Designing a nanobody against a GrpB family protein

How do you cover a greasy patch of protein when charged groups lie all around it? Nonpolar side chains gain from being buried, but a charge stripped of its water needs a partner. That is the problem on this largely helical site of a GrpB family protein from Eubacteriales. Every structure and binding outcome here is computed, and none is measured.

Here is the target: MDSVAWNNYINFRDYLNTFTDKAKLYDSHKQKLALQFEDNRKIYTQRKQELINILLEEARLWRINT

And here is the starting nanobody: QVQLVETGGGLVQAGGSLRLSCAASGNIFGIDMMGWFRQAPGKQRELVAAIRSDGNTDYADSVKGRFTISRDNTKGSVYLQMNSLKPEDTAVYYCAALQLGSSGRVYEYWGRGTQVTVSS

Predicted structure:
């Protein structure tokens, strides 16, 4: 519960709760990926993880600067 | 809801090995990070190892080189191979998971724990 990696997900939650336009884009991008890769769960998972990684880093930087 | 159940704990001599398993059931879609924590009597619970859905791992310094975390994303299972066990590894080991929902929601789940006892 106290690890830096584990805490990054708390930052992710708080960041998306603070910036609702980013939360809408995250949801929209996930839906588009699910439709685009409906028959290829591995590619869907990879592309979703890439999106999550971007937002995790944005959230980490946001937390540091606020 | 997600339920986590640990198995594989027990009594083992120092230098021995155990493999812990954690099975997730329920709505496991969106589970992104899974991990193992441990708590010895009178001590705070500490991270032992964590693994993301992309395979990235993180380990406590005290277990590096001895423990290996792995997961099966299709089953929602996570495993901890514990080698070269020491008496200080004696603890209750807990499985934990973080599930990413819509709109930035993050849900945290914990198992009941499994006892690991390492005798000298």
């Amino acid at each position: 519960m106290d690890s830096v990696a584990w805490n990054n997900y708390i930052n992710f939650r708080d960041y998306l709760n603070t910036f609702t336009d980013k939360a809408k884009l995250y949801d929209s991008h996930k839906q588009k990926l699910a439709l685009q890769f409906e028959d290829n769960r591995k590619i869907y998972t990879q592309r979703k993880q890439e999106l999550i990684n971007i937002l995790l880093e944005e959230a980490r930087l946001w937390r540091i600067n606020t | 809801q997600v339920q986590l159940v640990e198995t594989g704990g027990g009594l083992v001599q120092a230098g021995g090995s155990l493999r812990l398993s954690c099975a997730a059931s329920g709505n496991i879609f969106g589970i992104d990070m899974m991990g193992w924590f441990r708590q010895a009597p009178g001590k705070q619970r500490e991270l032992v190892a964590a693994i993301r859905s992309d395979g990235n791992t993180d380990y406590a310094d005290s277990v590096k080189g001895r423990f290996t975390i792995s997961r099966d994303n299709t089953k929602g299972s996570v495993y901890l191979q514990m080698n070269s066990l020491k008496p200080e590894d004696t603890a209750v080991y807990y499985c934990a998971a973080l599930q990413l929902g819509s709109s930035g929601r993050v849900y945290e789940y914990w198992g009941r724990g499994t006892q690991v006892t390492v005798s000298s």

Numbering runs sequentially along each chain, without an antibody scheme, and substitutions are always the binder's. At the start, the binder's M33, F37, A96 and L98 gather around target W6, while its D32, M33, R52, L98 and L100 meet target Y9. This design is our first running best.

Variant 1. We begin with D32M, R52F and L100I, which together are predicted to strengthen binding. In CDR1, methionine gives up aspartate's hydrogen bond to target Y9 but lies against Y9, F12 and I52. In CDR2, phenylalanine loses arginine's hydrogen bond to target N53 and covers A5 and Y9. In CDR3, isoleucine meets target F12 and Y26, where leucine met Y9, F12 and I52. The binder also gains backbone hydrogen bonds to target N17 and K30, losing one to D27. Better nonpolar coverage may explain the gain, and this becomes the running best.

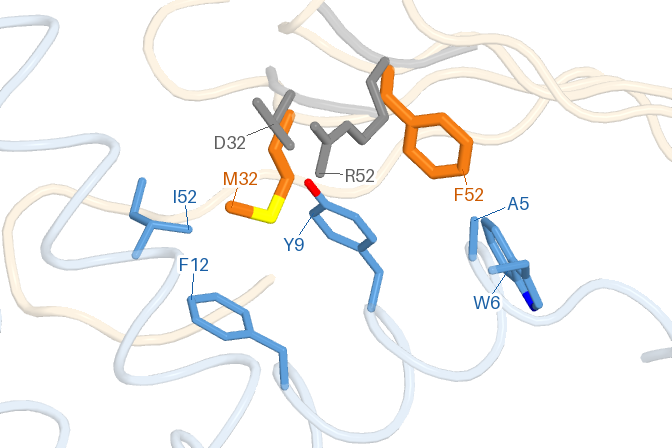
R52F and D32M near target A5, Y9 and F12, with the old binder laid onto the new pose, old side chains gray, new ones orange and target residues blue. In every panel, a dashed line is a polar contact in that particular model; the text follows the consensus of the predictions, so the two can differ.

Variant 2. With F52Y, D58V and G104F, the nanobody is predicted to bind far more weakly. No reliable complex emerges, so we can reason only from the old contacts. Valine cannot keep the hydrogen bond from binder D58 to target S3, and a ring may crowd the spot where G104 skims target L16, A23 and Y26.

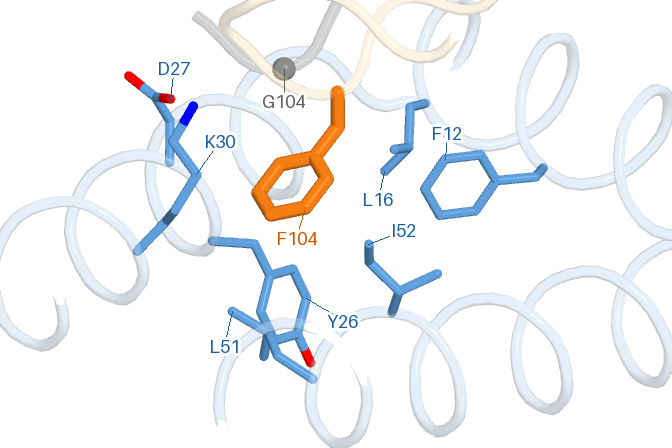
G104F with target L16, Y26 and D27.

Variant 3. L98I, S103N and G104Q give a poorer predicted binder. Its placement is uncertain. Binder L98 rested against target Y9, and moving the branch closer to the backbone might spoil that fit. The other two positions only grazed the target around A23.

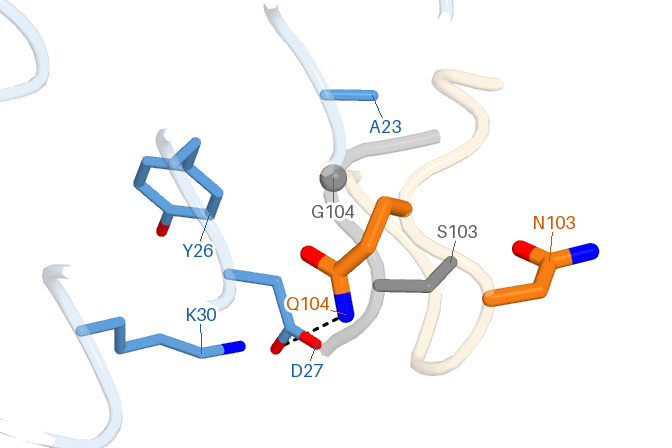
G104Q and S103N near target A23, Y26, D27 and K30.

Variant 4. Next come M32I, M33D and I100M, which are predicted to impair binding severely. The arrangement is unresolved, but all three positions previously touched target aromatics. Aspartate is one suspect, since it puts a charge where methionine lay against target W6.

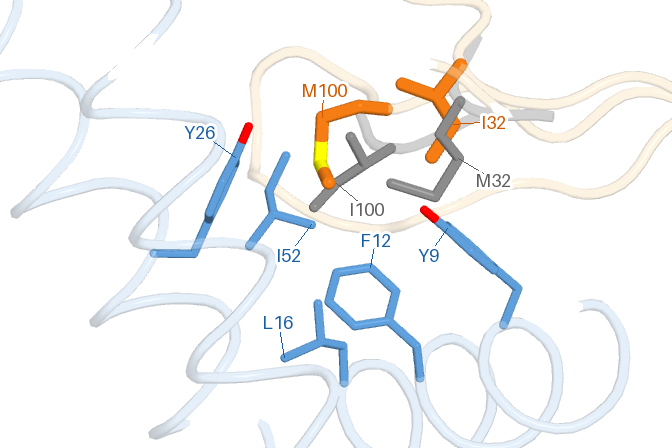
I100M and M32I near target Y9, F12 and Y26, with the variant laid onto the earlier pose.

Variant 5. The combination I100M, G104I and R105N is far inferior by the score. Again there is no dependable structure. Flexible methionine may fit target F12 and Y26 less well than isoleucine, or the loop may need its glycine.

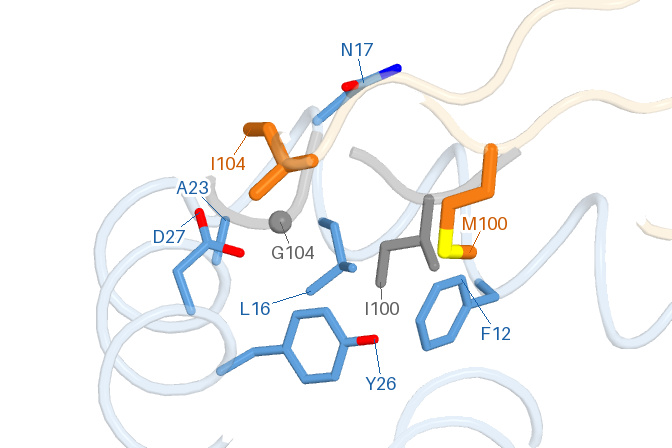
G104I and I100M near target F12, L16, A23 and Y26.

Variant 6. M32D, F52N and I100L are predicted to weaken binding greatly. They amount to the starting sequence with asparagine at binder position 52, and yield no trustworthy placement. Two nonpolar neighbors of target Y9 have turned polar, which plausibly leaves that ring poorly covered.

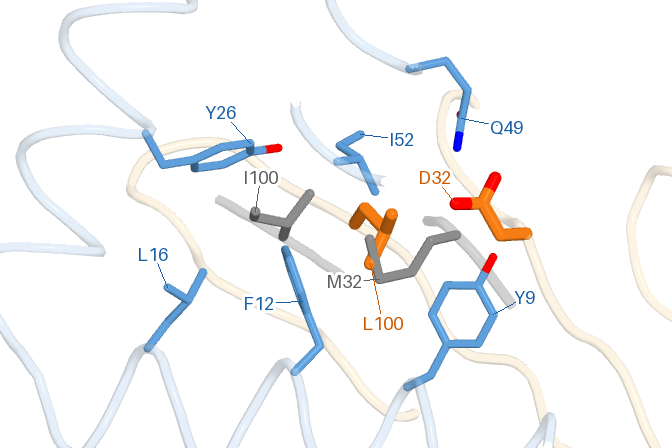
I100L and M32D near target Y9, F12 and Y26.

Variant 7. S53K, L98I and I100S make a much poorer predicted binder. Where it would sit is unclear. Binder S53 hardly reached target Q49, so the likelier cost is in CDR3, where small, polar serine replaces the isoleucine against target F12 and Y26.

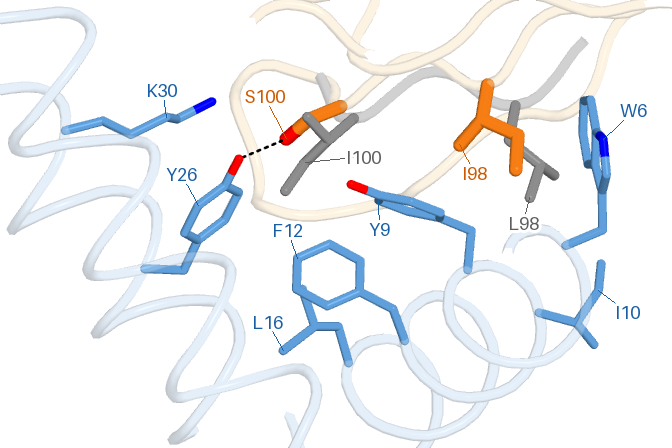
L98I and I100S near target Y9, F12 and Y26.

Variant 8. Now take F52R and R105Y: the pair is predicted to improve binding. Tyrosine in CDR3 rests on target N17, which arginine only brushed, perhaps because a flat ring suits an amide. At binder position 52, arginine keeps target Y9 but loses A5. Binder A96 and L98 also pick up target W6 and I10, respectively. We cannot divide the credit, and both substitutions enter the running best.

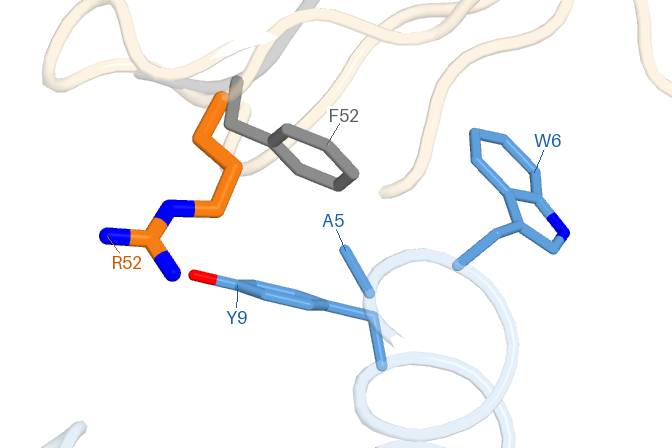
F52R beside target A5, W6 and Y9.

Variant 9. A nanobody carrying M33Y, I100W and G104Y is predicted to bind much more weakly. It finds no convincing position. Three large rings may overfill places where methionine met target A5, W6 and Y9, isoleucine met F12 and Y26, and glycine had no side chain to accommodate.

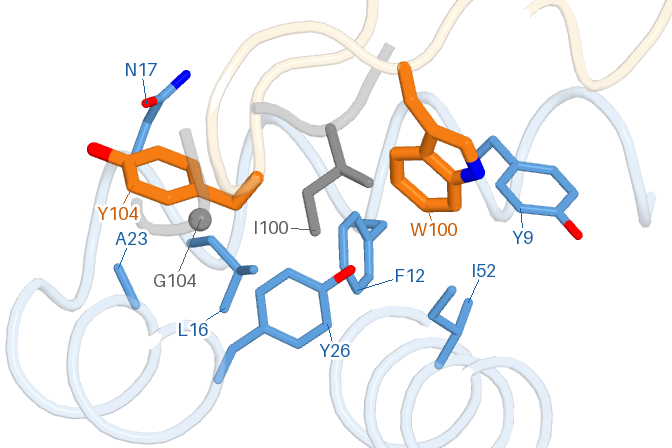
G104Y and I100W near target F12, L16 and Y26.

Variant 10. For M33I, A97Q and G104L, the result is far inferior by the score. The new contacts cannot be read reliably. Isoleucine branches where binder M33 met target W6, and the other two substitutions enlarge small residues that lay just within the target's reach, so crowding is possible.

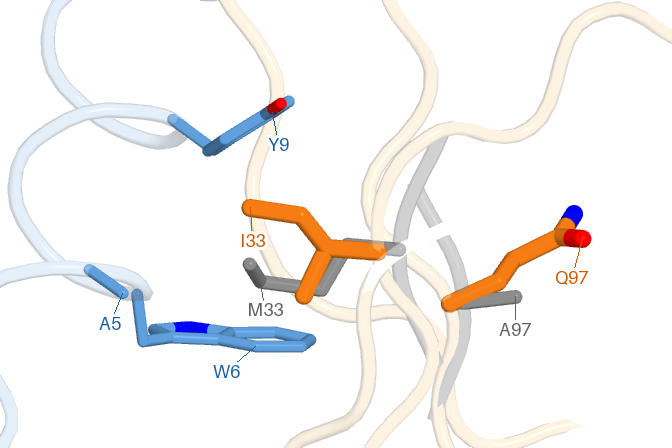
M33I and A97Q near target A5, W6 and Y9, with the variant laid onto the earlier pose.

Variant 11. M32E, R52E and Y105R are predicted to weaken binding. Binder E32 forms a salt bridge with target K48, but loses methionine's contact with F12. Both glutamates now lie against target Y9, arginine scarcely reaches N17, and the backbone hydrogen bond to K30 disappears. The new ion pair apparently cannot repay those losses.

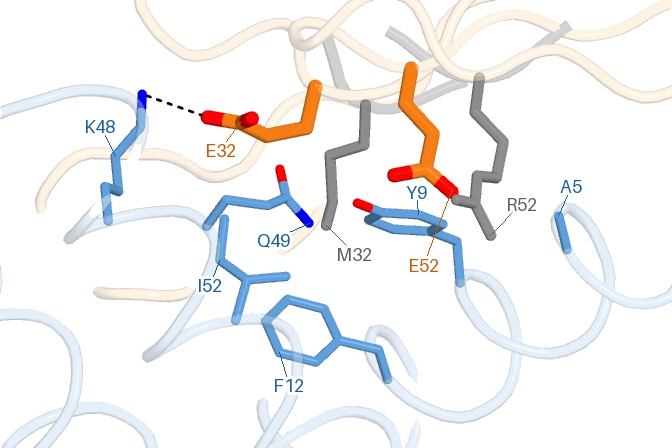
M32E and R52E near target Y9, F12 and K48.

Variant 12. With R52L, A96Y and S103H, we get a far poorer predicted binder. No binding mode stands out. Binder A96 already touched target W6 with just a methyl group, so tyrosine may not fit, though the changes beside target Y9 and D27 could also matter.

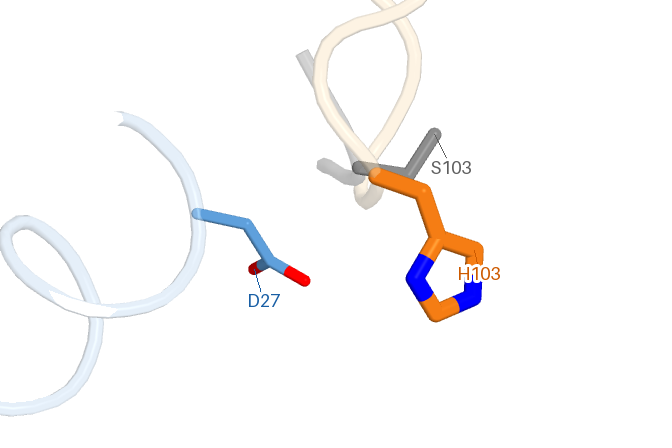
S103H beside target D27.

Variant 13. M33P, R52F and E108D produce a nanobody predicted to bind more tightly. Proline keeps methionine's contacts with target W6 and Y9 while releasing A5. Phenylalanine spans all three, where arginine met only Y9, and binder A50 joins in at W6. In CDR3, the shorter aspartate preserves the salt bridge to target R13. A snugger enclosure of the two target rings is a reasonable explanation, and this is the new running best.

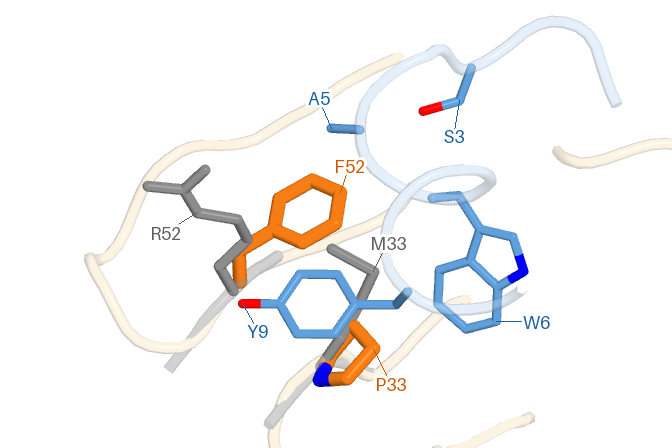
M33P and R52F near target A5, W6 and Y9.

Variant 14. The set F29Y, Y59V and S102R is superior by the score. Tyrosine's hydroxyl gives CDR1 a hydrogen bond to target K48, which phenylalanine only skirted. Valine brushes target M1, where binder position 59 had no steady contact, and framework L47 gains target W6. Arginine keeps serine's backbone hydrogen bond to target K30. The new polar link may help, although nothing isolates it, and all three substitutions pass into the running best.

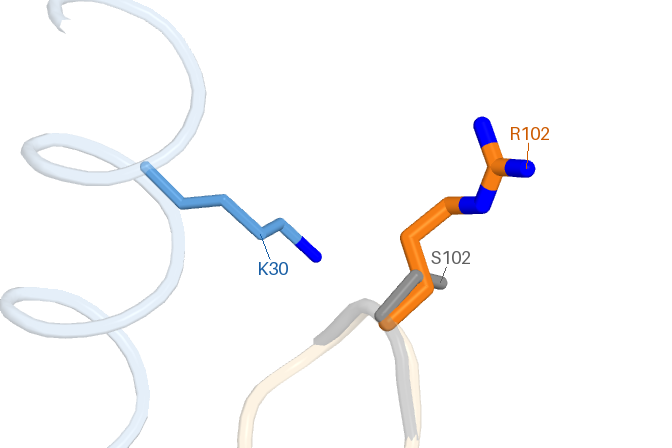
S102R beside target K30.

Variant 15. I100N, V106T and D108G are predicted to impair binding heavily. The docking becomes uncertain. Polar groups replace both the isoleucine against target F12 and Y26 and the valine against F12, R13 and L16, while glycine cannot pair with R13. CDR3 probably loses much of its grip.

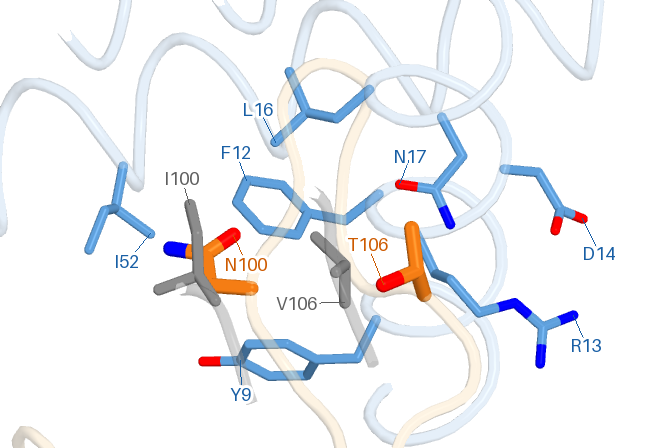
V106T and I100N near target F12, R13 and L16, with the variant laid onto the earlier pose.

Variant 16. S53N, G104Q and Y105H give a much poorer predicted binder. Yet glutamine, far more engaged than glycine, touches target A23, Y26 and D27 and hydrogen-bonds to D27 and K30. Histidine keeps tyrosine's contact with target N17 and adds a hydrogen bond. Binder position 53 loses its faint touch on target Y9, and R102 loses its backbone bond to K30. These contacts do not readily explain so large a drop.

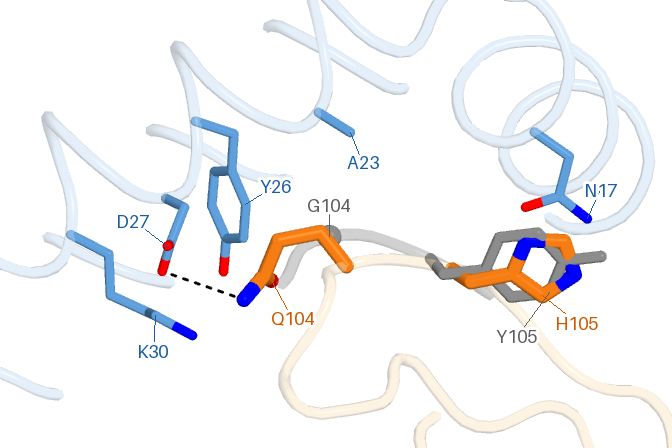
G104Q and Y105H near target N17, D27 and K30.

Variant 17. Y29V and G35T together are predicted to weaken binding sharply. There is no credible complex to inspect. Valine cannot supply tyrosine's hydrogen bond to target K48, and threonine adds bulk where binder G35 sat at the edge of target W6. Either could be responsible.

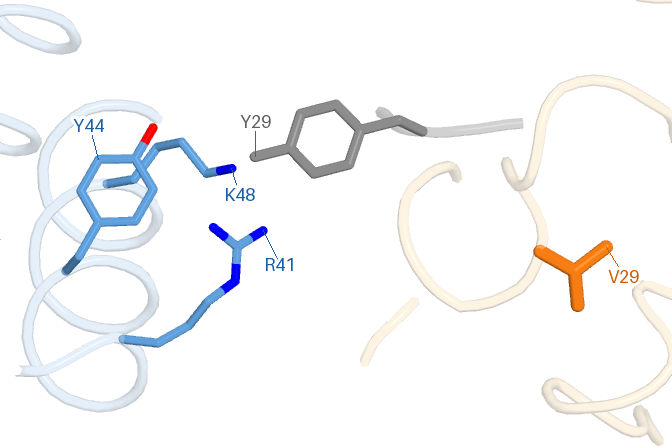
Y29V near target Y44 and K48, with the variant laid onto the earlier pose.

Variant 18. Under M32P, F52Y and R102S, the nanobody is predicted to bind more weakly. Tyrosine retains phenylalanine's contacts and adds hydrogen bonds to target S3 and the backbone of W6, while serine keeps the backbone bond to K30. Proline, however, loses methionine's hold on target Y9 and F12. Binder P33 and A96 also leave target W6, though L98 reaches it. Lost nonpolar contact may outweigh the new bonds.

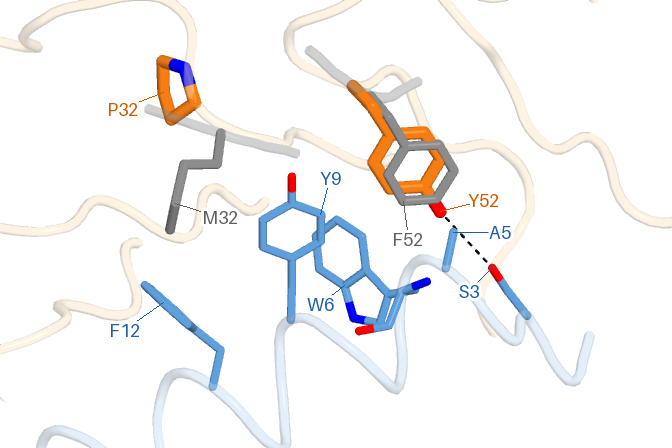
F52Y and M32P near target S3, W6, Y9 and F12.

Variant 19. M32L, P33M and F52I are far inferior by the score. Leucine preserves the contacts with target Y9 and F12, and methionine adds A5 to those proline made. Isoleucine misses target W6, which phenylalanine reached, and binder Y29 loses its bond to K48. Meanwhile binder D58 gains hydrogen bonds to the target backbone, and L98 meets W6. Such a mixed exchange only partly accounts for the large decline.

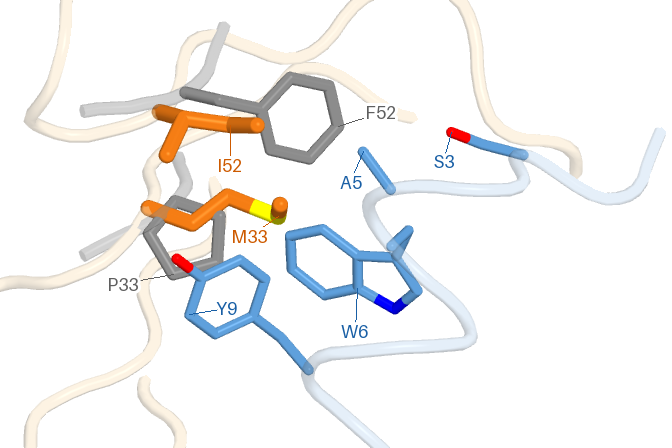
F52I and P33M near target A5, W6 and Y9.

The overall best is variant 14, which carries forward variants 1, 8 and 13. It is a far better predicted binder than the start, and its interface is modelled with confidence.

Its sequence is: QVQLVETGGGLVQAGGSLRLSCAASGNIYGIMPMGWFRQAPGKQRELVAAIFSDGNTDVADSVKGRFTISRDNTKGSVYLQMNSLKPEDTAVYYCAALQIGRSGYVYDYWGRGTQVTVSS

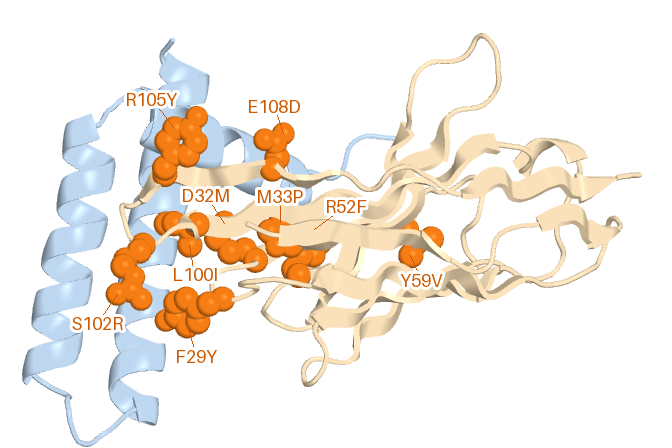
The whole final complex, with the target pale blue, the binder pale orange and side chains that differ from the start as orange spheres.

So what does this target want? Substitutions always came in groups, so each preference is an inference. The predictions favor a close nonpolar enclosure of target W6 and Y9. The binder supplies it with proline at 33, phenylalanine at 52 and leucine at 98, supported by F37, L47, A50 and A96, although arginine at 52 also served in one improved design. Farther along, they favor medium-sized nonpolar side chains around target F12, L16 and Y26, from binder M32, I100 and V106.

Around that core, the favored design pairs binder Y29 with target K48, D58 with S3 and D108 with R13, and lays the ring of Y105 against N17. Binder positions 102 and 106 add backbone hydrogen bonds to target K30 and N17.

The predictions argue against charged or small polar replacements at binder positions 32, 33 and 100, and against added bulk at 35, 96 and 104. Every variant that replaced G104 fared worse, always with other changes. Above all, they favor keeping the target's aromatic rings covered over trading that cover for another hydrogen bond or salt bridge.